Student: Which surface of this target does the binder cover? The target is a helicase from bacteria, perhaps just one domain of it: MHTIDKNADGERRNIIYFDLETQKSAREVGGWSYVDRMKLAIAATFSTADQQYTTFQEADVERLINQLTKADLIVGFNLKGFDYVVLRPYTRINLWQLPTFDMLEHVRRTLGFRLSLDALAKETLRESKSADGLQSLRWWKAGKIDLVAEYCRKDVEITKRLYEYACQHGYLLFRGRDGRVRRVNTTSW
The starting binder is a nanobody: QVQLVESGGGLVQAGDSLRLSCAASGRTEDILASGWFRQALGKEREFVAVIYHDDGDTYYTDSVKGRFTISRDNAKNTVYLQMNSLKPEDTAVYYCARAVEYYGVGGILPDEYDYWGQGTQVTVSS

Modelled complex:
């Protein structure tokens, strides 16, 4: 969904790229049915109107949600299935009504199966993530908040770069089950 | 620490049905995806089907769409592969697999799976 750079009021269009990390794992909360019990550790956003990254801790969650509600578009990866579920206990706002481009949702619709953010980044951007979500949890539990924030901001950067690449080129790259590099069509983005 | 045990393989005739089971033991509450793979003699292991534990969505390789169904029974901690209208080309050792990794699971590549069963032979004669 690549739209004009200004919203209906003539202001600069604000796309918010968004990701978060949790305090608890699926194991700790009793399974993937209980994502809303995981609690926010760190969230990160990038605002195109401000050209700025912002980091939020749990105490800042009201400011995070305020930023999301003012966005012209929120872009992320599995927001509808994960991040909004994590945030749901913190607000009365129906986050699923916000203008959202969930990259995983679109990839699944096109291919019929999921791809990880890392799988797309490896082939499209030639980037590998230096850590995973379990490492982020270990850092959180060790009190290494700055490492969790850096990891979260990196995921937002990767999300932004993938979305921009898809809008510019009309595809993203991944390695298929036959070992060959394949495309997911993103011309409708 | 998850252990997987497949059952239900055997010798059948073309057109028959067979149901494979994959029972899991151990700490399973963080499993995000369960898959079935198969390996025919002289060929590489190939993806058959996946079910995602967070939303229940499924995906199948093209050659089995409409004939095979993957499903879960949470109470029994078991994943099934219902195989209908079997063909000789379905002959293979079938493996179940489970993955816990949140962002490492697309579900179609063997390297994405953390736990594997021992395999069960399915032989379809013409």
């Amino acid at each position: 969904m690549h739209t004009i750079d200004k919203n209906a009021d003539g202001e600069r269009r604000n796309i918010i790229y968004f990701d978060l990390e949790t305090q608890k794992s699926a194991r700790e909360v009793g399974g993937w049915s209980y994502v809303d019990r995981m609690k926010l550790a760190i969230a990160a956003t990038f605002s195109t109107a401000d050209q700025q990254y912002t980091t939020f801790q749990e105490a800042d969650v009201e400011r995070l949600i305020n930023q999301l509600t003012k966005a012209d578009l929120i872009v992320g990866f599995n927001l509808k299935g994960f991040d909004y579920v994590v945030l749901r206990p913190y607000t009365r706002i129906n986050l699923w009504q916000l203008p959202t481009f969930d990259m995983l949702e679109h990839v699944r619709r096109t291919l019929g199966f999921r791809l990880s953010l890392d799988a797309l980044a490896k082939e499209t951007l030639r980037e590998s993530k230096s850590a995973d979500g379990l490492q982020s949890l270990r850092w959180w539990k060790a009190g290494k908040i700055d490492l969790v924030a850096e990891y979260c901001r990196k995921d937002v950067e990767i999300t932004k770069r993938l979305y921009e690449y898809a809008c510019q080129h009309g595809y993203l790259l991944f390695r298929g089950r036959d070992g060959r590099v394949r495309r997911v069509n993103t011309t409708s983005w | 620490q998850v252990q997987l045990v497949e059952s239900g393989g055997g010798l059948v005739q073309a057109g028959d049905s067979l149901r494979l089971s994959c029972a899991a033991s151990g700490r399973t509450e963080d499993i995000l995806a369960s898959g079935w793979f198969r390996q025919a003699l002289g060929k590489e292991r190939e993806f058959v089907a996946v079910i995602y534990h967070d939303d229940g969505d499924t995906y199948y390789t093209d050659s089995v769409k409409g004939r095979f169904t993957i499903s879960r029974d949470n109470a029994k901690n078991t994943v099934y592969l219902q195989m209908n209208s079997l063909k000789p080309e379905d002959t293979a050792v079938y493996y179940c697999a489970r993955a816990v990794e949140y962002y490492g699971v697309g579900g179609i590549l063997p390297d994405e799976y953390d736990y594997w069963g021992q395999g069960t032979q399915v032989t379809v004669s013409s």

Tutor: Number each chain sequentially, not by an antibody scheme. The covered surface is rich in arginine, with R27, R108, R114 and R177 on the target, and it has aromatic patches at W32, F82 and F113. In the starting model, the binder's CDR1 and CDR2 bring acids to it: D30 pairs with the target's R27, D54 with R114, D55 with both R108 and R114, and D57 with R108. Y52 stacks against R114 and Y59 against G112 and F113. From CDR3, I108 covers F113, L109 covers R177, and Y102 reaches W32, F82 and N78. Structures and outcomes alike are computed, judged from modelled interfaces, and no experiment has confirmed any of them.

Student: How does the variant with D54S in CDR2 and Y103F, G104D and G106K in CDR3 compare with the incumbent, here the starting design?

Tutor: It is predicted to underperform by a wide margin, so the start remains the incumbent. D54 begins in a salt bridge with the target's R114, while Y103, G104 and G106 make only light contacts, mostly around S116 and its neighbors. With all four mutations, the model no longer places the binder reliably. Serine has no charge to offer R114, which may contribute, but the mutations come together and can't be separated.

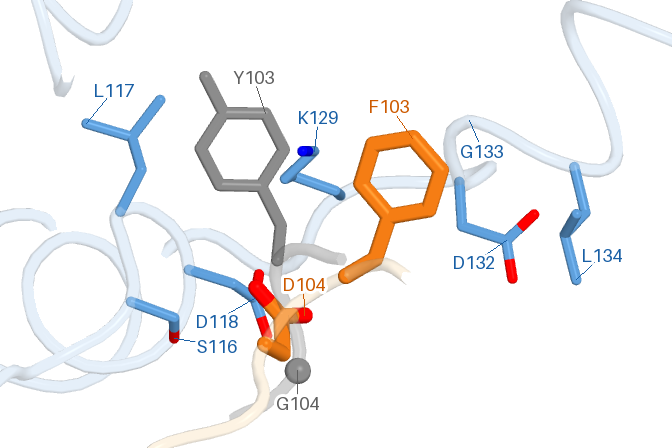
Y103F and G104D near target residues S116, L117 and K129, with old side chains gray, new ones orange and the target's blue. In every panel, a dashed line is a polar contact in that particular model; some don't hold up in repeat predictions, and the text doesn't count them.

Student: Do Y103L and I108L, both in CDR3, compromise binding?

Tutor: No, the prediction is that they strengthen it, and this variant becomes the incumbent. L108 still packs against the target's F113, as I108 did. L103 trades Y103's light touches on D19, S116, L117 and K129 for equally light ones on L115 and S116. Elsewhere, the binder's E101 now rests against L134. These contacts don't clearly explain the gain, and neither mutation can claim it alone.

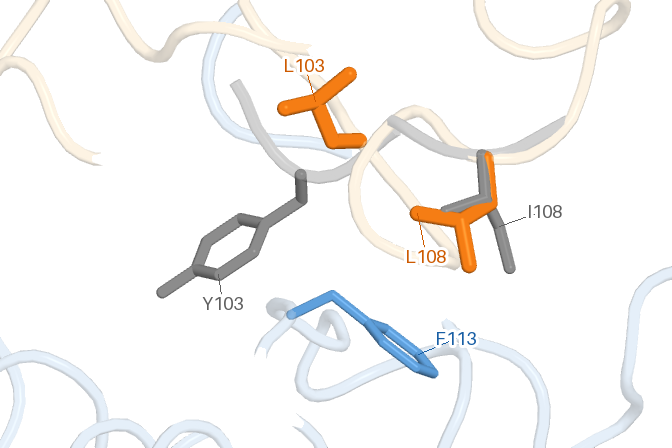
Y103L and I108L beside target residue F113, with the old binder laid onto the new pose.

Student: How does the D54I substitution alter the interaction?

Tutor: It is predicted to diminish it, plainly though not drastically, and the incumbent stays. D54's salt bridge with R114 disappears, and I54 packs on the target's W32 and F82 instead. D57 picks up a salt bridge with R114, but D55 loses its own with R108. The likely reason is that isoleucine, though it suits the aromatic patch, can't answer an arginine's charge.

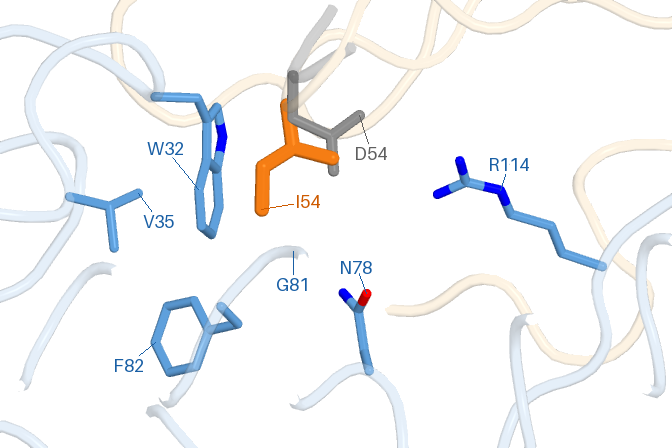
D54I near target residues W32, F82 and R114.

Student: Suppose Y52Q were introduced into CDR2. What would happen to binding?

Tutor: It would be expected to weaken severely, so Y52 is kept. In the incumbent, Y52 packs on the target's R114. With Q52, the model finds no dependable placement for the binder. Glutamine is polar but has no aromatic ring to set against the arginine, which probably matters here, since this is the only mutation.

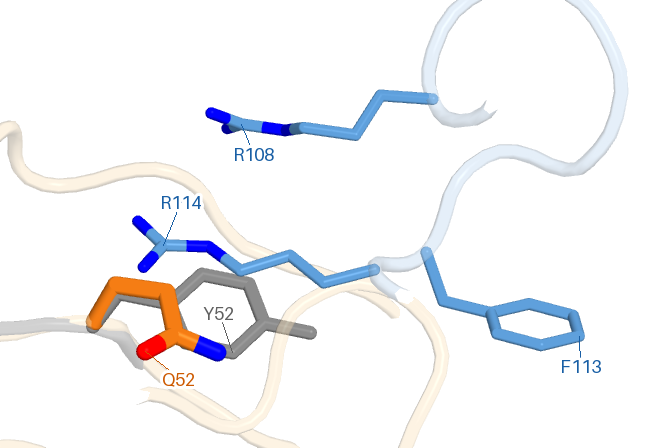
Y52Q near target residues R108, F113 and R114, with the variant laid onto the earlier design's pose.

Student: How does pairing Y52R with D57Q, both in CDR2, affect the binder compared with the incumbent?

Tutor: The pair is predicted to fall far short of it, and the incumbent is unchanged. Y52 packs on R114, while D57 packs on R108 and forms a salt bridge with it. Neither contact survives in a trustworthy pose. R52 would bring positive charge to a positive surface, a plausible source of trouble, but the test doesn't separate it from the loss of D57's acid.

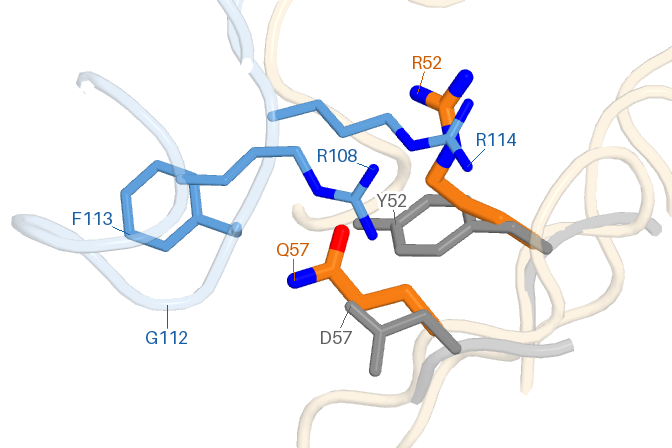
Y52R and D57Q near target residues R108, G112, F113 and R114, with the variant laid onto the earlier design's pose.

Student: Is binding compromised by L32A in CDR1 together with L108I in CDR3?

Tutor: Yes, binding is predicted to be plainly weaker, and the incumbent holds. A32 still touches the target's W32, and I108 still packs on F113, but E101 loses its contact with L134. Alanine offers W32 less surface than leucine does, which may contribute. The return to isoleucine at 108 could matter too.

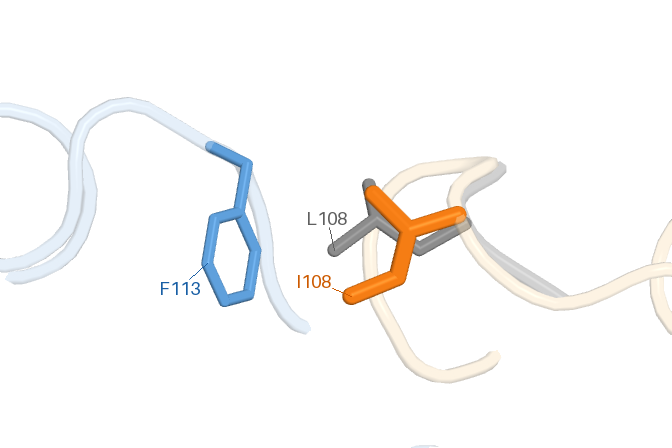
L108I beside target residue F113.

Student: How does V105L, in CDR3, alter the interaction?

Tutor: The interaction is predicted to be enhanced, and the variant becomes the incumbent. V105 packs on the target's L115 and F174. L105 keeps both and adds F113, G176 and R177. As the only mutation, it can take the credit: the larger hydrophobic side chain probably covers more of this surface.

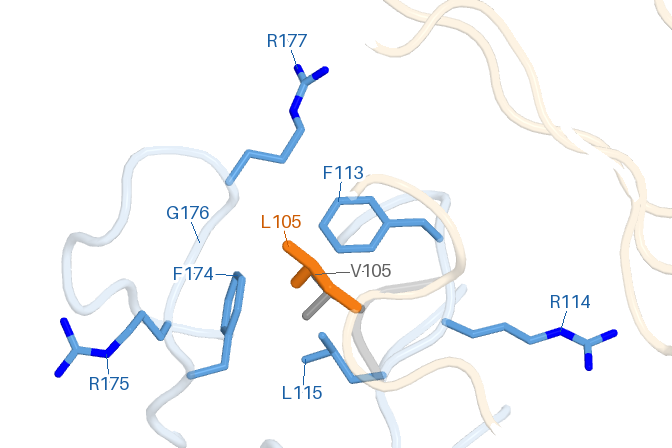
V105L among target residues F113, L115, F174, G176 and R177.

Student: Suppose D55N and Y59N in CDR2 were combined with V100R and L109F in CDR3. What then?

Tutor: Binding would be expected to weaken greatly, so none of the four is carried forward. N55 loses D55's salt bridges with R108 and R114, a probable cost because asparagine is uncharged. N59 keeps its contact with F113 and gains a side-chain hydrogen bond to the backbone of G112. F109 still packs on R177, and R100 finds no steady partner. The whole pose also shifts, and L105 loses L115, so the blame can't be assigned to one mutation.

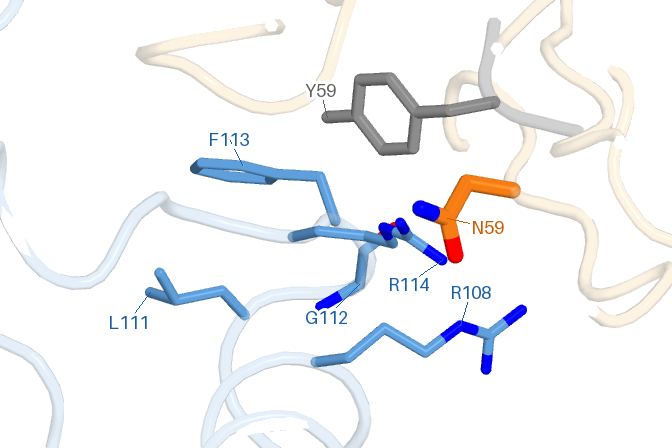
Y59N near target residues R108, G112 and F113.

Student: How does a variant with D30K in CDR1, D54G in CDR2, and V100T and L105G in CDR3 compare with the incumbent?

Tutor: It probably underperforms by a large margin, and the incumbent stays. D30 has a salt bridge with the target's R27, D54 has one with R114, and L105 has its broad hydrophobic contact. V100 only grazes W32. No reliable pose remains once all four change. Losing two acids beside arginines is a likely contributor, though L105G also strips away a large side chain.

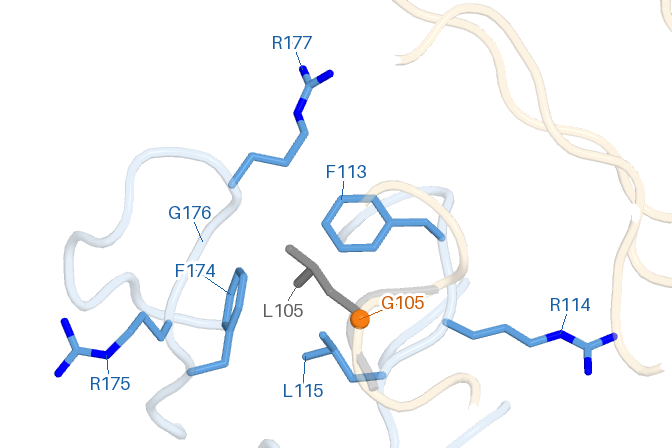
L105G among target residues F113, L115, F174, G176 and R177, with the variant laid onto the earlier design's pose.

Student: Do D30Q and L32W in CDR1, D57Y in CDR2 and G106A in CDR3 compromise binding?

Tutor: No, together they are predicted to strengthen it, and all four enter the new incumbent. Q30 gives up D30's salt bridge but still packs on the target's R27. The binder's new W32 packs on the target's own W32, as L32 did. Y57 loses the salt bridge with R108 yet still packs on it, adds contact with G112, and hydrogen-bonds through its side chain to that residue's backbone. A106 packs on R114, and Y102 now reaches L104 and R114. Added aromatic surface may outweigh the lost charges, but no single mutation is isolated.

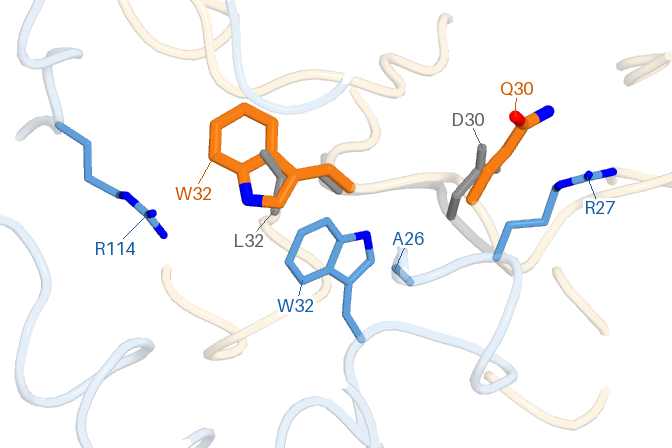
D30Q and L32W near target residues A26, R27 and W32.

Student: How does L109N, in CDR3, alter the interaction?

Tutor: It is predicted to diminish it severely, and L109 stays. That leucine packs on the target's R177, and with N109 the model loses confidence in the pose altogether. Asparagine is smaller and polar, so it probably can't replace the leucine's greasy contact with the arginine's side chain.

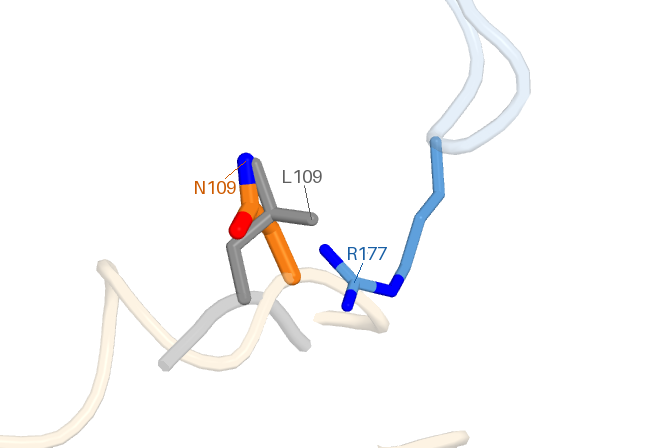
L109N beside target residue R177.

Student: Suppose R27Q were introduced into the binder's CDR1. What would happen?

Tutor: Probably little change at all, so the incumbent keeps R27. The binder's R27 sits close to the target's R27, with like charges facing each other. Q27 removes that clash, packs on the target's arginine and hydrogen-bonds to it. T61 also gains a hydrogen bond to R177. The contacts look better, yet they don't explain why the prediction fails to improve.

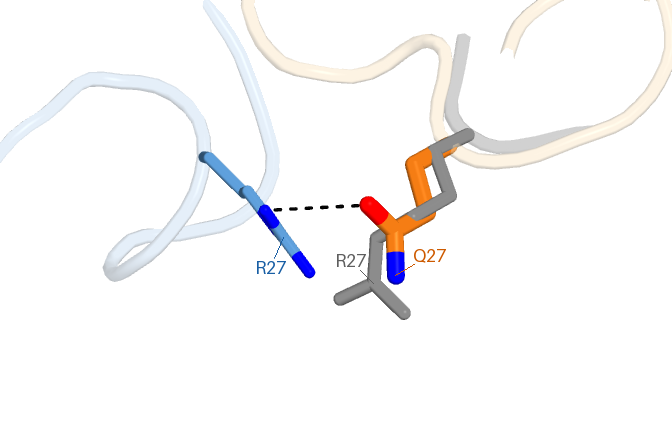
R27Q on the binder, beside the target's own R27.

Student: How does D54Y in CDR2 with A106E in CDR3 affect the binder compared with the incumbent?

Tutor: It probably underperforms by far, and the incumbent remains. D54 now packs on the target's W32 as well as holding its salt bridge with R114, and A106 packs on R114. The model gives the double variant no convincing pose. Tyrosine could suit W32 but lacks the negative charge for R114, a likely part of the problem. A106E's share is unknown.

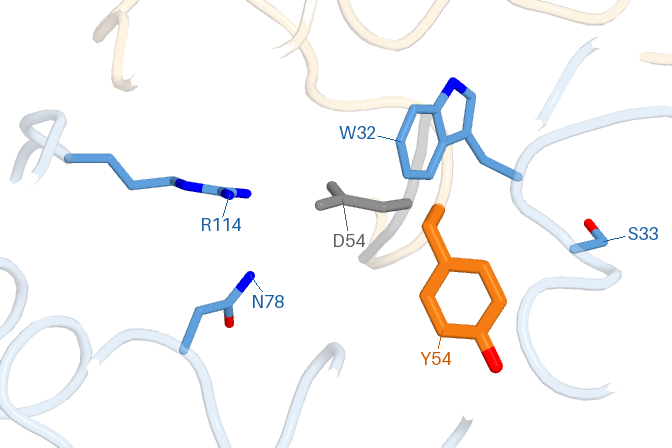
D54Y near target residues W32, N78 and R114, with the variant laid onto the earlier design's pose.

Student: Is binding compromised by Y52D, D55E and Y57I in CDR2 with Y102D in CDR3?

Tutor: Yes, severely, according to the prediction, and the incumbent is untouched. Y52 packs on R114, D55 bridges R108 and R114, and Y57 contacts R108 and G112. Y102 packs on L104, R114, L115 and S116, and its side chain hydrogen-bonds to the backbone of L115. None of this is confidently kept. Three tyrosines vanish at once, so lost aromatic contact is a fair suspicion, but the mutations can't be ranked.

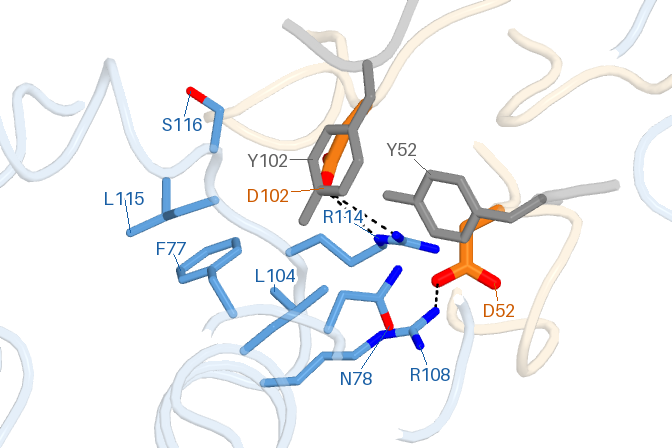
Y52D and Y102D near target residues L104, R108, R114, L115 and S116.

Student: How does D54S alter the interaction when it is the only mutation?

Tutor: The interaction is predicted to be greatly diminished, so D54 is retained. Its contact with W32 and salt bridge with R114 give way to a binder the model can't place with confidence. Serine is small and uncharged, which probably leaves R114 unanswered. Here, unlike in the first variant, the loss belongs to this mutation alone.

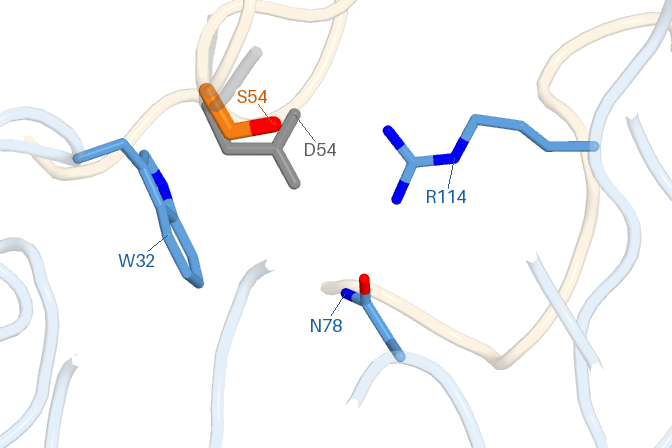
D54S near target residues W32 and R114, with the variant laid onto the earlier design's pose.

Student: Which design stands as the best overall?

Tutor: The variant that brought in D30Q, L32W, D57Y and G106A, on top of Y103L, I108L and V105L. It is predicted to be far better than the start, and its modelled interface is confident. Its sequence is: QVQLVESGGGLVQAGDSLRLSCAASGRTEQIWASGWFRQALGKEREFVAVIYHDDGYTYYTDSVKGRFTISRDNAKNTVYLQMNSLKPEDTAVYYCARAVEYLGLAGLLPDEYDYWGQGTQVTVSS

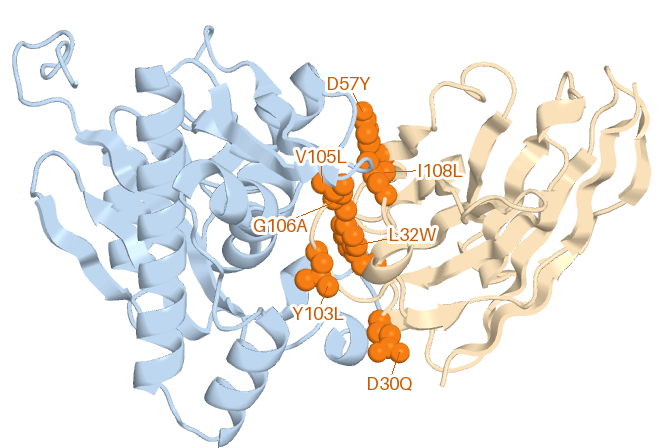
The whole final complex, with the target pale blue, the binder pale orange, and the side chains that differ from the start shown as orange spheres.

Student: So what does this target want from a binder?

Tutor: The predictions favor acids facing the arginines, set among aromatic and hydrophobic side chains. Position 54 calls for aspartate: serine or isoleucine alone costs binding, and glycine and tyrosine appear only in failing groups. D55 seems worth keeping for R108 and R114, though it was never tested alone. Position 52 wants tyrosine against R114, since glutamine alone fails badly. At 105, leucine beats valine, and at 109 a leucine over R177 should not become asparagine.

Other lessons are looser. Y102 and Y57 make broad contacts in the best design, but their replacements were tested only in groups. Tryptophan at 32 and leucine at 108 look favorable, again without isolated proof. Position 30 works as aspartate or glutamine, and 27 accepts arginine or glutamine about equally. At 106, glycine and alanine both appear in successful designs, while lysine and glutamate appear only in failing groups. Above all, avoid stripping the charge from D54, or trading the key tyrosine and leucines at 52, 105 and 109 for small or polar side chains.